# Reading a nanobody interface, swap by swap

The target is a post-transcriptional regulator from Paenibacillaceae.

Target sequence: MDSTIEEMDGQELEEAIELLCCSKAEELRLVGYEHVTSKDVWNCISHKYEKHGVPQLHQLVNDILSLKATSFMNYMTLSAYRGSSF

Starting nanobody, numbered sequentially rather than by an antibody scheme: QVQLVETGGGLVQPGGSLRLSCTASEFYFLLFAMNWVRQAPGKGLEWLSGIGGIGGTIYYADSVKGRFTISRDNAKNTLYLQMNSLQPDDTAVYFCARGGGPGLIRDFAYWGQGTQVTVSS

Folding the sequences together gives this model.
């Protein structure tokens, strides 16, 4: 994608990613996971990159859009088990 | 689990400077916005500054604009706050906090233990 599209500035990029995570969270809430937030989605996605590093932007966007409910819920279950210090 | 450790607090005279550090571990530091928050004696939490992850966008509260500078070193997993022209009412415990996403999100789930800054006249 090297044509006429202007490069996003950092704030626009951050806002776009937040909107994508919000949209995915709404999708997950609609299929029955009532308490999912955009923060939960971002935690799930970013965890994927801990070993392999930051992907290119198009891959990051694709990962958010293609996140399946079963994969997300598996992440949430494992994260709740490991992070339940209360 | 996410860990944040603040250092660099201490006693300083009015007009002085301090540099706070926050070392992060157990998460991919680059992908998260990071924030500084303080709590003065007998007061609530006050957000001071934030720096975005991916985009690196910097934000300041009006109360500290021009005196405080936030920065991050992603290679060292370290967040910094340079504080200049300190005044007695800057006396507080200073916390670093991880945001919930790459941009400025003030819904913080992870906090450090805090570091005490005391400005004594």
């Amino acid at each position: 994608m090297d044509s006429t599209i202007e490069e996003m500035d950092g704030q626009e990029l951050e806002e776009a990613i937040e909107l994508l995570c919000c949209s995915k969270a709404e999708e997950l809430r609609l299929v029955g996971y009532e308490h999912v937030t955009s923060k939960d989605v971002w935690n799930c996605i970013s965890h994927k990159y801990e070993k392999h590093g930051v992907p290119q932007l198009h891959q990051l966007v694709n990962d958010i859009l293609s996140l399946k409910a079963t994969s997300f819920m598996n992440y949430m279950t494992l994260s709740a088990y490991r992070g339940s210090s209360f | 689990q996410v860990q944040l450790v603040e250092t660099g607090g201490g006693l300083v005279q009015p007009g002085g400077s301090l540099r706070l550090s926050c070392t992060a571990s157990e998460f991919y530091f680059l992908l998260f916005a990071m924030n500084w928050v303080r709590q003065a004696p007998g007061k609530g939490l006050e957000w001071l500054s934030g720096i975005g992850g991916i985009g690196g966008t910097i934000y300041y509260a009006d109360s500290v604009k021009g005196r405080f500078t936030i920065s991050r070193d992603n290679a060292k997993n370290t967040l910094y706050l340079q504080m200049n022209s300190l005044q007695p009412d800057d006396t507080a415990v200073y916390f670093c906090a991880r945001g919930g996403g790459p941009g400025l999100i003030r819904d913080f789930a992870y906090w450090g233990q805090g570091t005490q800054v005391t400005v004594s006249s």

All structures, and all gains, losses or ties in binding, are computed rather than measured.

## The binder's CDR loops

The first variant carries Y28H in CDR1. The starting design has no reliable pose on the target, so the tyrosine's partners are unknown. The variant's predicted binding roughly parallels that of the start. Histidine, a smaller and more polar ring, leaves the pose unsettled, and Y28 stays.

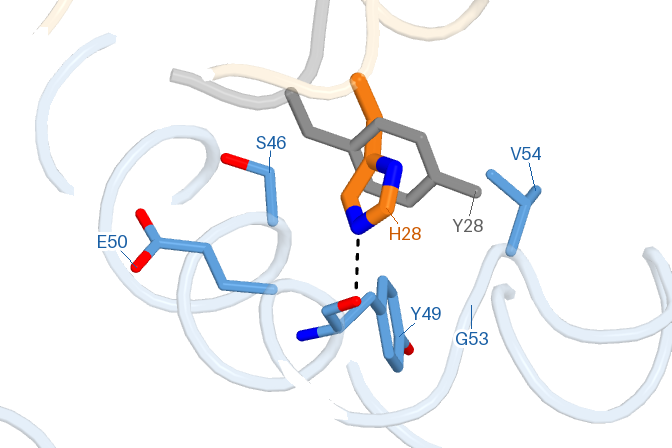
Y28H near target S46, Y49, E50, G53 and V54, with the old side chain gray, the new one orange and target residues blue. Each close-up shows one of several predicted models, with close polar atoms joined by dashes; a bond that most other predictions lack is treated as absent in the text.

P102E replaces a CDR3 proline whose contacts are likewise unknown. Placed in the starting design, it shifts predicted binding unfavorably. Losing the rigid ring may loosen the loop, but there is no dependable pose to explain the result. P102 stays.

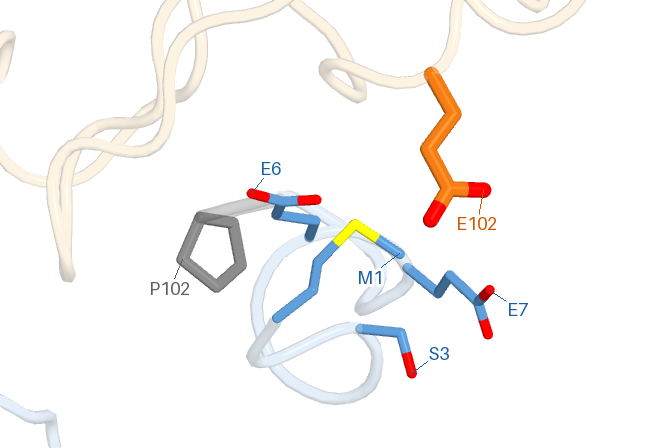
P102E near target M1, S3, E6 and E7, with the old binder laid onto the new pose.

G55S adds a small hydroxyl side chain to a CDR2 glycine, again with no known partners. The computed verdict is a large improvement. The binder now has a defined pose, in which S55 rests against target G10 and Q11 and hydrogen-bonds to target E14 through both backbone and side chain. Serine probably anchors the loop by offering closely spaced donors to that carboxylate. This variant becomes the best design so far.

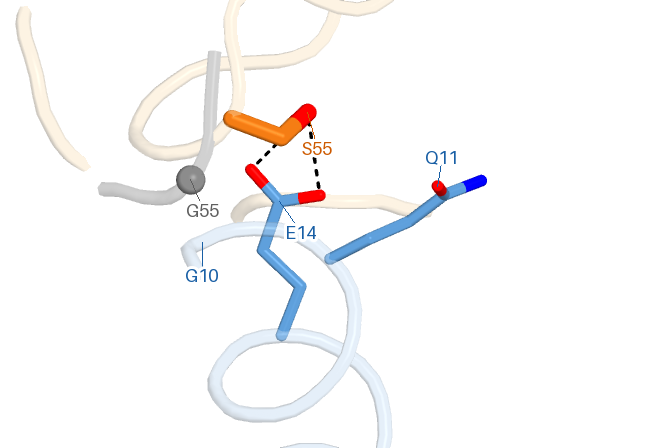
G55S beside target G10, Q11 and E14.

## Around target W42 and Y49

F32L/G103R alters two loops: F32 in CDR1 lies against target W42 and S46, while G103 in CDR3 only grazes target E14. In predicted binding, the variant greatly underperforms the best design so far. It has no reliable pose, and this pair alone cannot show which swap is responsible. Neither is kept.

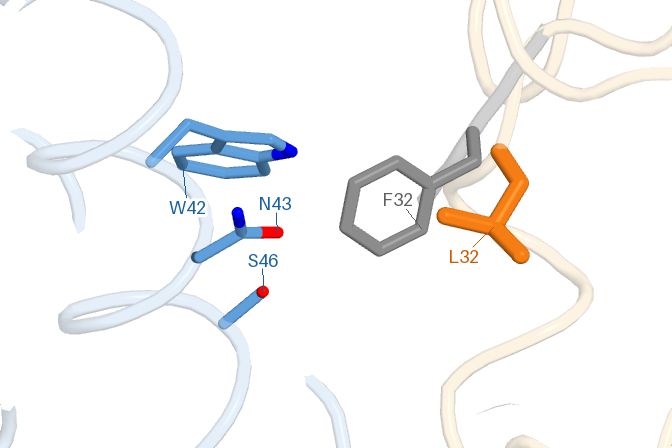
F32L near target W42, N43 and S46, with the double variant laid onto the earlier pose.

L31I changes a CDR1 leucine that touches target W42, S46, Y49 and V54, and whose backbone hydrogen-bonds to W42. The swap shifts modelled binding sharply for the worse, and the pose becomes uncertain. Isoleucine has the same size but branches closer to the backbone, so this site probably depends on shape as well as hydrophobicity. L31 stays.

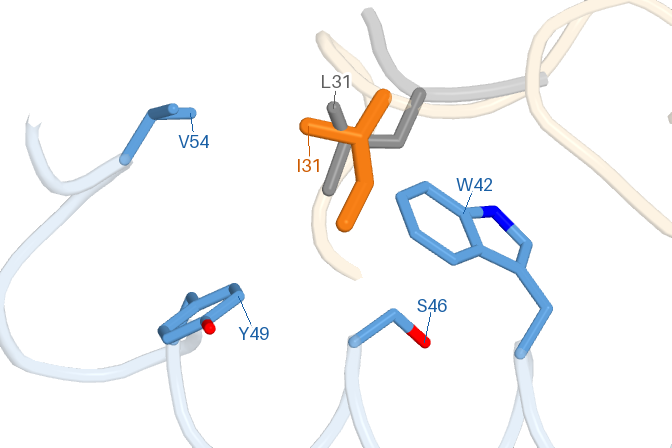
L31I among target W42, S46, Y49 and V54.

F32L now comes alone, removing the ring that meets target W42 and S46. The prediction is a severe impairment, again without a settled pose. This swap is therefore damaging by itself, though the effect of G103R remains unknown. Leucine probably cannot match the broad aromatic surface that phenylalanine offers the tryptophan. F32 stays.

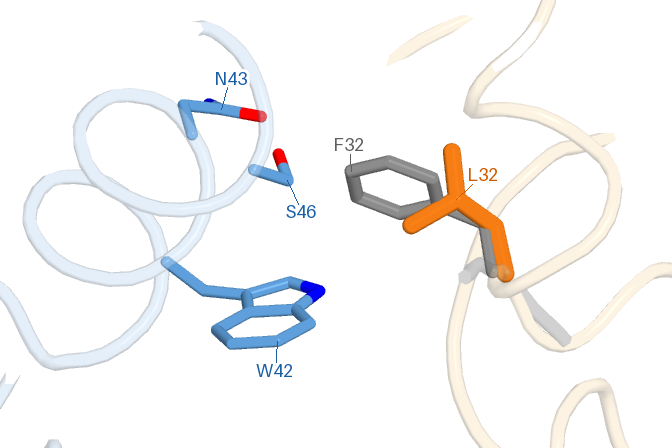
F32L near target W42, N43 and S46, with the single variant laid onto the earlier pose.

Y28I revisits the CDR1 tyrosine, which now contacts target Y49, E50, G53 and V54 and hydrogen-bonds to the V54 backbone. The variant's predicted binding outperforms that of the best design so far. I28 still touches target Y49, E50 and V54, giving up the hydrogen bond and the contact with target G53, while binder T57 gains a contact with target Q11. A compact hydrophobic side chain may let the whole binder seat better. Histidine was tried before there was a defined pose, so its tie says little about this patch. Y28I is carried forward with G55S.

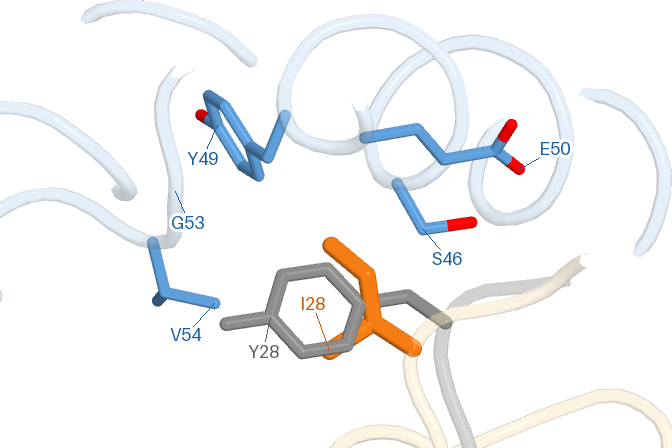
Y28I beside target S46, Y49, E50, G53 and V54.

## Around target E14, E18 and K39

S55K replaces the CDR2 serine that touches target G10 and Q11 and bonds to E14. In the best design so far, it moves predicted binding in a strongly unfavorable direction. K55 touches only target G10. Hydrogen bonds to E14 pass from the backbones of binder G53 and I54 to binder G56 and T57, I54 leaves target L13, and the binder's G103 backbone bonds to target E18. Lysine's charge might seem to suit a glutamate, but its length apparently rearranges the loop, and the new bonds do not compensate. S55 stays.

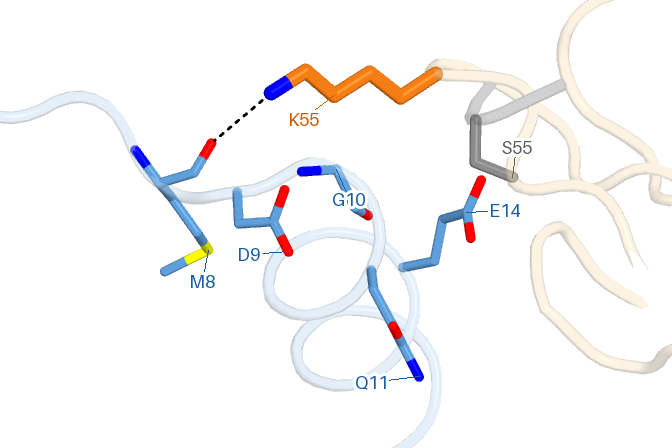
S55K beside target M8, D9, G10, Q11 and E14.

L104D puts an acid in place of a CDR3 leucine that leans on target E18 and K39. A large impairment is the computed result. D104 only brushes K39, the pose shifts, and binder G53 and T57 lose their respective contacts with target E14 and Q11. Aspartate probably lacks the nonpolar reach to cover the carbon chains of E18 and K39. The swap is dropped.

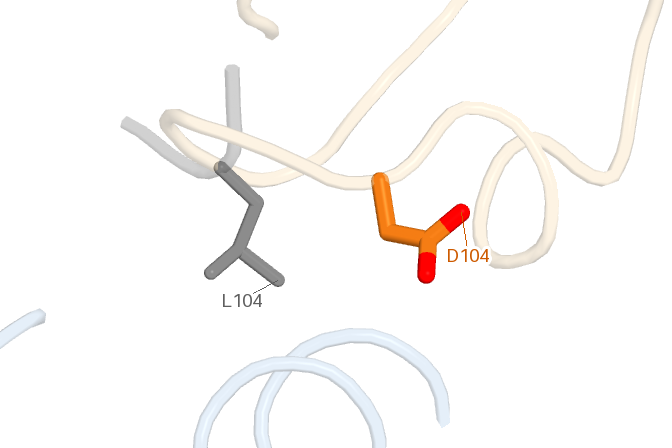
L104D, with the old binder laid onto the new pose and no target residue close enough to draw.

L104R tries a positive charge at the same leucine, next to target E18 and K39. This variant's modelled binding falls far below that of the best design so far, and no trustworthy pose emerges. Since both charges fare badly, the position likely needs nonpolar packing despite its charged neighbors. L104 stays.

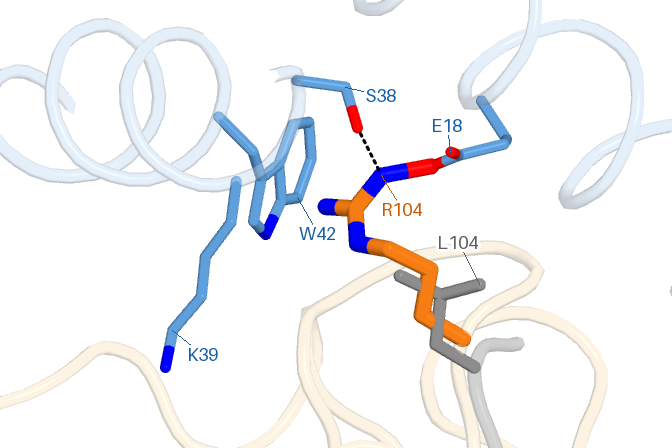
L104R near target E18, S38, K39 and W42.

## Across the three loops

I28N makes a polar residue of the CDR1 isoleucine that sits on target Y49, E50 and V54. The swap shifts predicted binding steeply downward. N28 hydrogen-bonds to the backbones of target Y49 and G53, and binder L30 reaches target V54, but binder G53 loses its bond to E14. Polar groups must shed water to pair up, so the new bonds probably repay less than the lost packing provided. I28 stays.

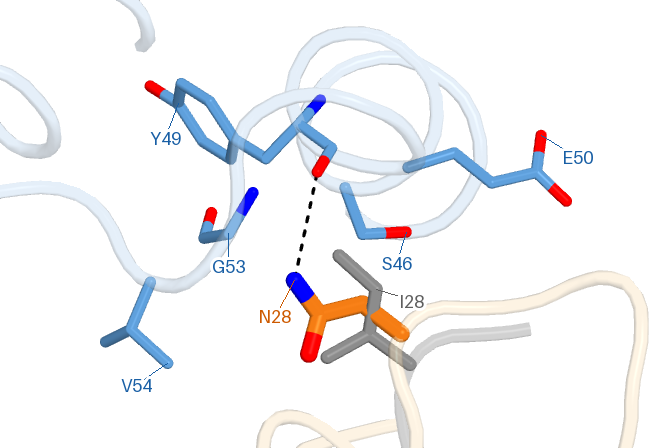
I28N beside target S46, Y49, E50, G53 and V54.

G53E changes the binder's own G53, a CDR2 glycine whose backbone bonds to target E14. The expected effect on binding is a major impairment, and the binder can no longer be placed with confidence. Repulsion from E14, crowding or lost backbone freedom could each be the cause. The glycine stays.

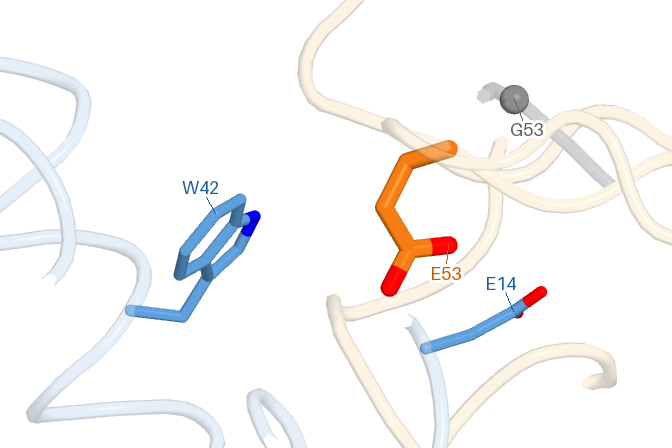
Binder G53E near target E14 and W42.

I28N/L104R combines two earlier swaps, replacing the isoleucine on target Y49, E50 and V54 and the leucine on target E18 and K39. The variant's predicted binding trails the best design so far by a wide margin. N28 bonds to the target Y49 backbone, R104 bonds to target S38, and binder L31 picks up Y49. Binder G53 and T57 lose their links to target E14 and Q11. Again, hydrogen bonds seem a poor trade for hydrophobic contact, and neither swap is kept.

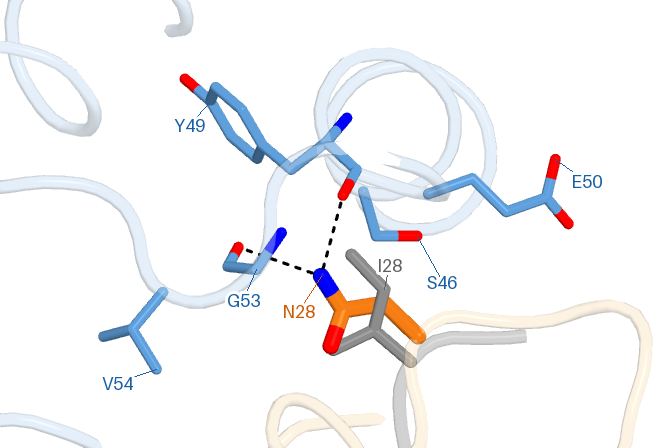
I28N in the double variant, beside target S46, Y49, E50, G53 and V54.

## Around target I17, N43 and E14

P102K replaces the CDR3 proline, now nestled against target E14, I17 and W42. Placed in the best design so far, it shifts computed binding very unfavorably, and the pose is no longer reliable. Glutamate also did worse here, in the starting design, which suggests that a compact, rigid, nonpolar ring suits the site better than either charge. P102 stays.

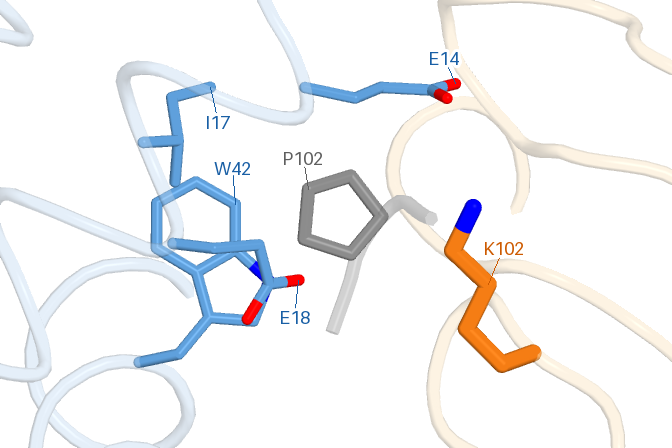
P102K near target E14, I17, E18 and W42, with the variant laid onto the earlier pose.

R98E reverses the charge of a CDR3 arginine that hydrogen-bonds to target N43. The predicted outcome is a large impairment, with no clear pose. Glutamate is shorter and lacks arginine's donors, so it probably cannot keep that bond, and it may also disturb the base of the loop. R98 stays.

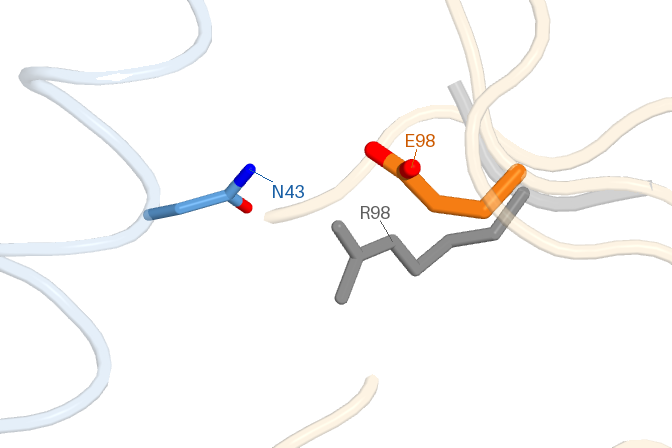
R98E near target N43, with the variant laid onto the earlier pose.

G52S/A109D changes a CDR2 glycine that just skims target E14 and a CDR3 alanine with no consistent target contact. The variant outperforms the best design so far in predicted binding. S52 hydrogen-bonds to E14, the backbone bond from binder G53 is lost, and D109 lightly touches target N43. Another hydroxyl at E14 is a plausible reason for the gain, but neither swap is tested alone, so neither can take the credit. Both are carried forward.

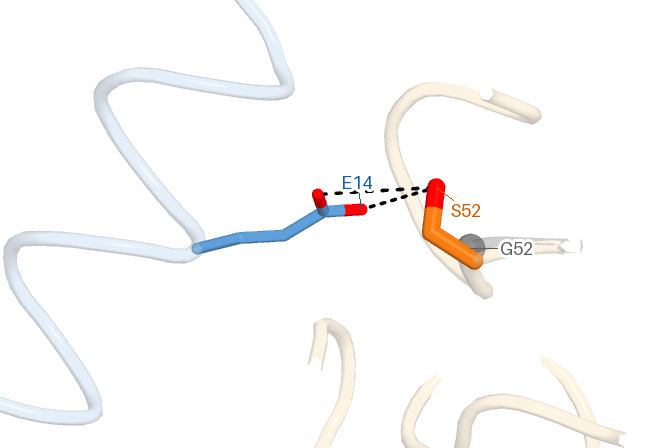
G52S beside target E14.

## What the target asks of a binder

The best design overall carries Y28I/G52S/G55S/A109D. It has a confidently modelled interface and is predicted to bind far better than the start.

Its sequence: QVQLVETGGGLVQPGGSLRLSCTASEFIFLLFAMNWVRQAPGKGLEWLSGISGISGTIYYADSVKGRFTISRDNAKNTLYLQMNSLQPDDTAVYFCARGGGPGLIRDFDYWGQGTQVTVSS

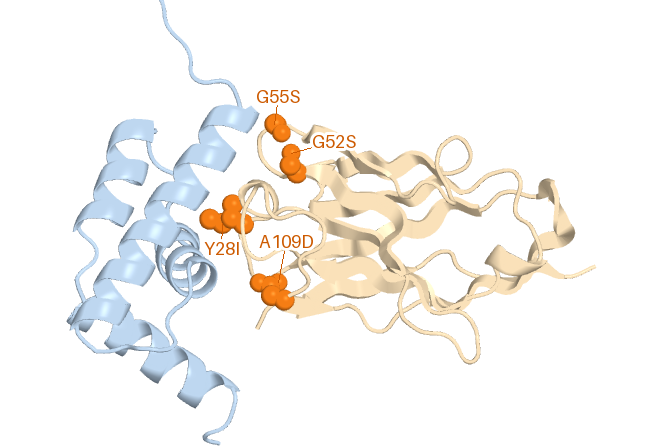
The whole final complex, with the target pale blue, the binder pale orange and side chains that differ from the start as orange spheres.

The predictions favor small hydrogen-bond donors around target E14. In CDR2, these are S55, S52 and the I54 backbone, while the I54 side chain covers target L13 and T57 bonds to target Q11. In CDR1, they favor hydrophobic side chains of particular shapes: isoleucine at 28 against target Y49, E50 and V54, and leucine at 31 and phenylalanine at 32 against target W42 and S46. In CDR3, they favor proline at 102 against target E14, I17 and W42, arginine at 98 to reach target N43, and leucine at 104 on target K39, which also forms a salt bridge with binder D107.

The same predictions argue against long or charged side chains at binder positions 53 and 55, either charge at 102 or 104, an acid at 98, and trading the packing at 28 for asparagine's hydrogen bonds. At 31 and 32, they disfavor even the conservative swaps L31I and F32L.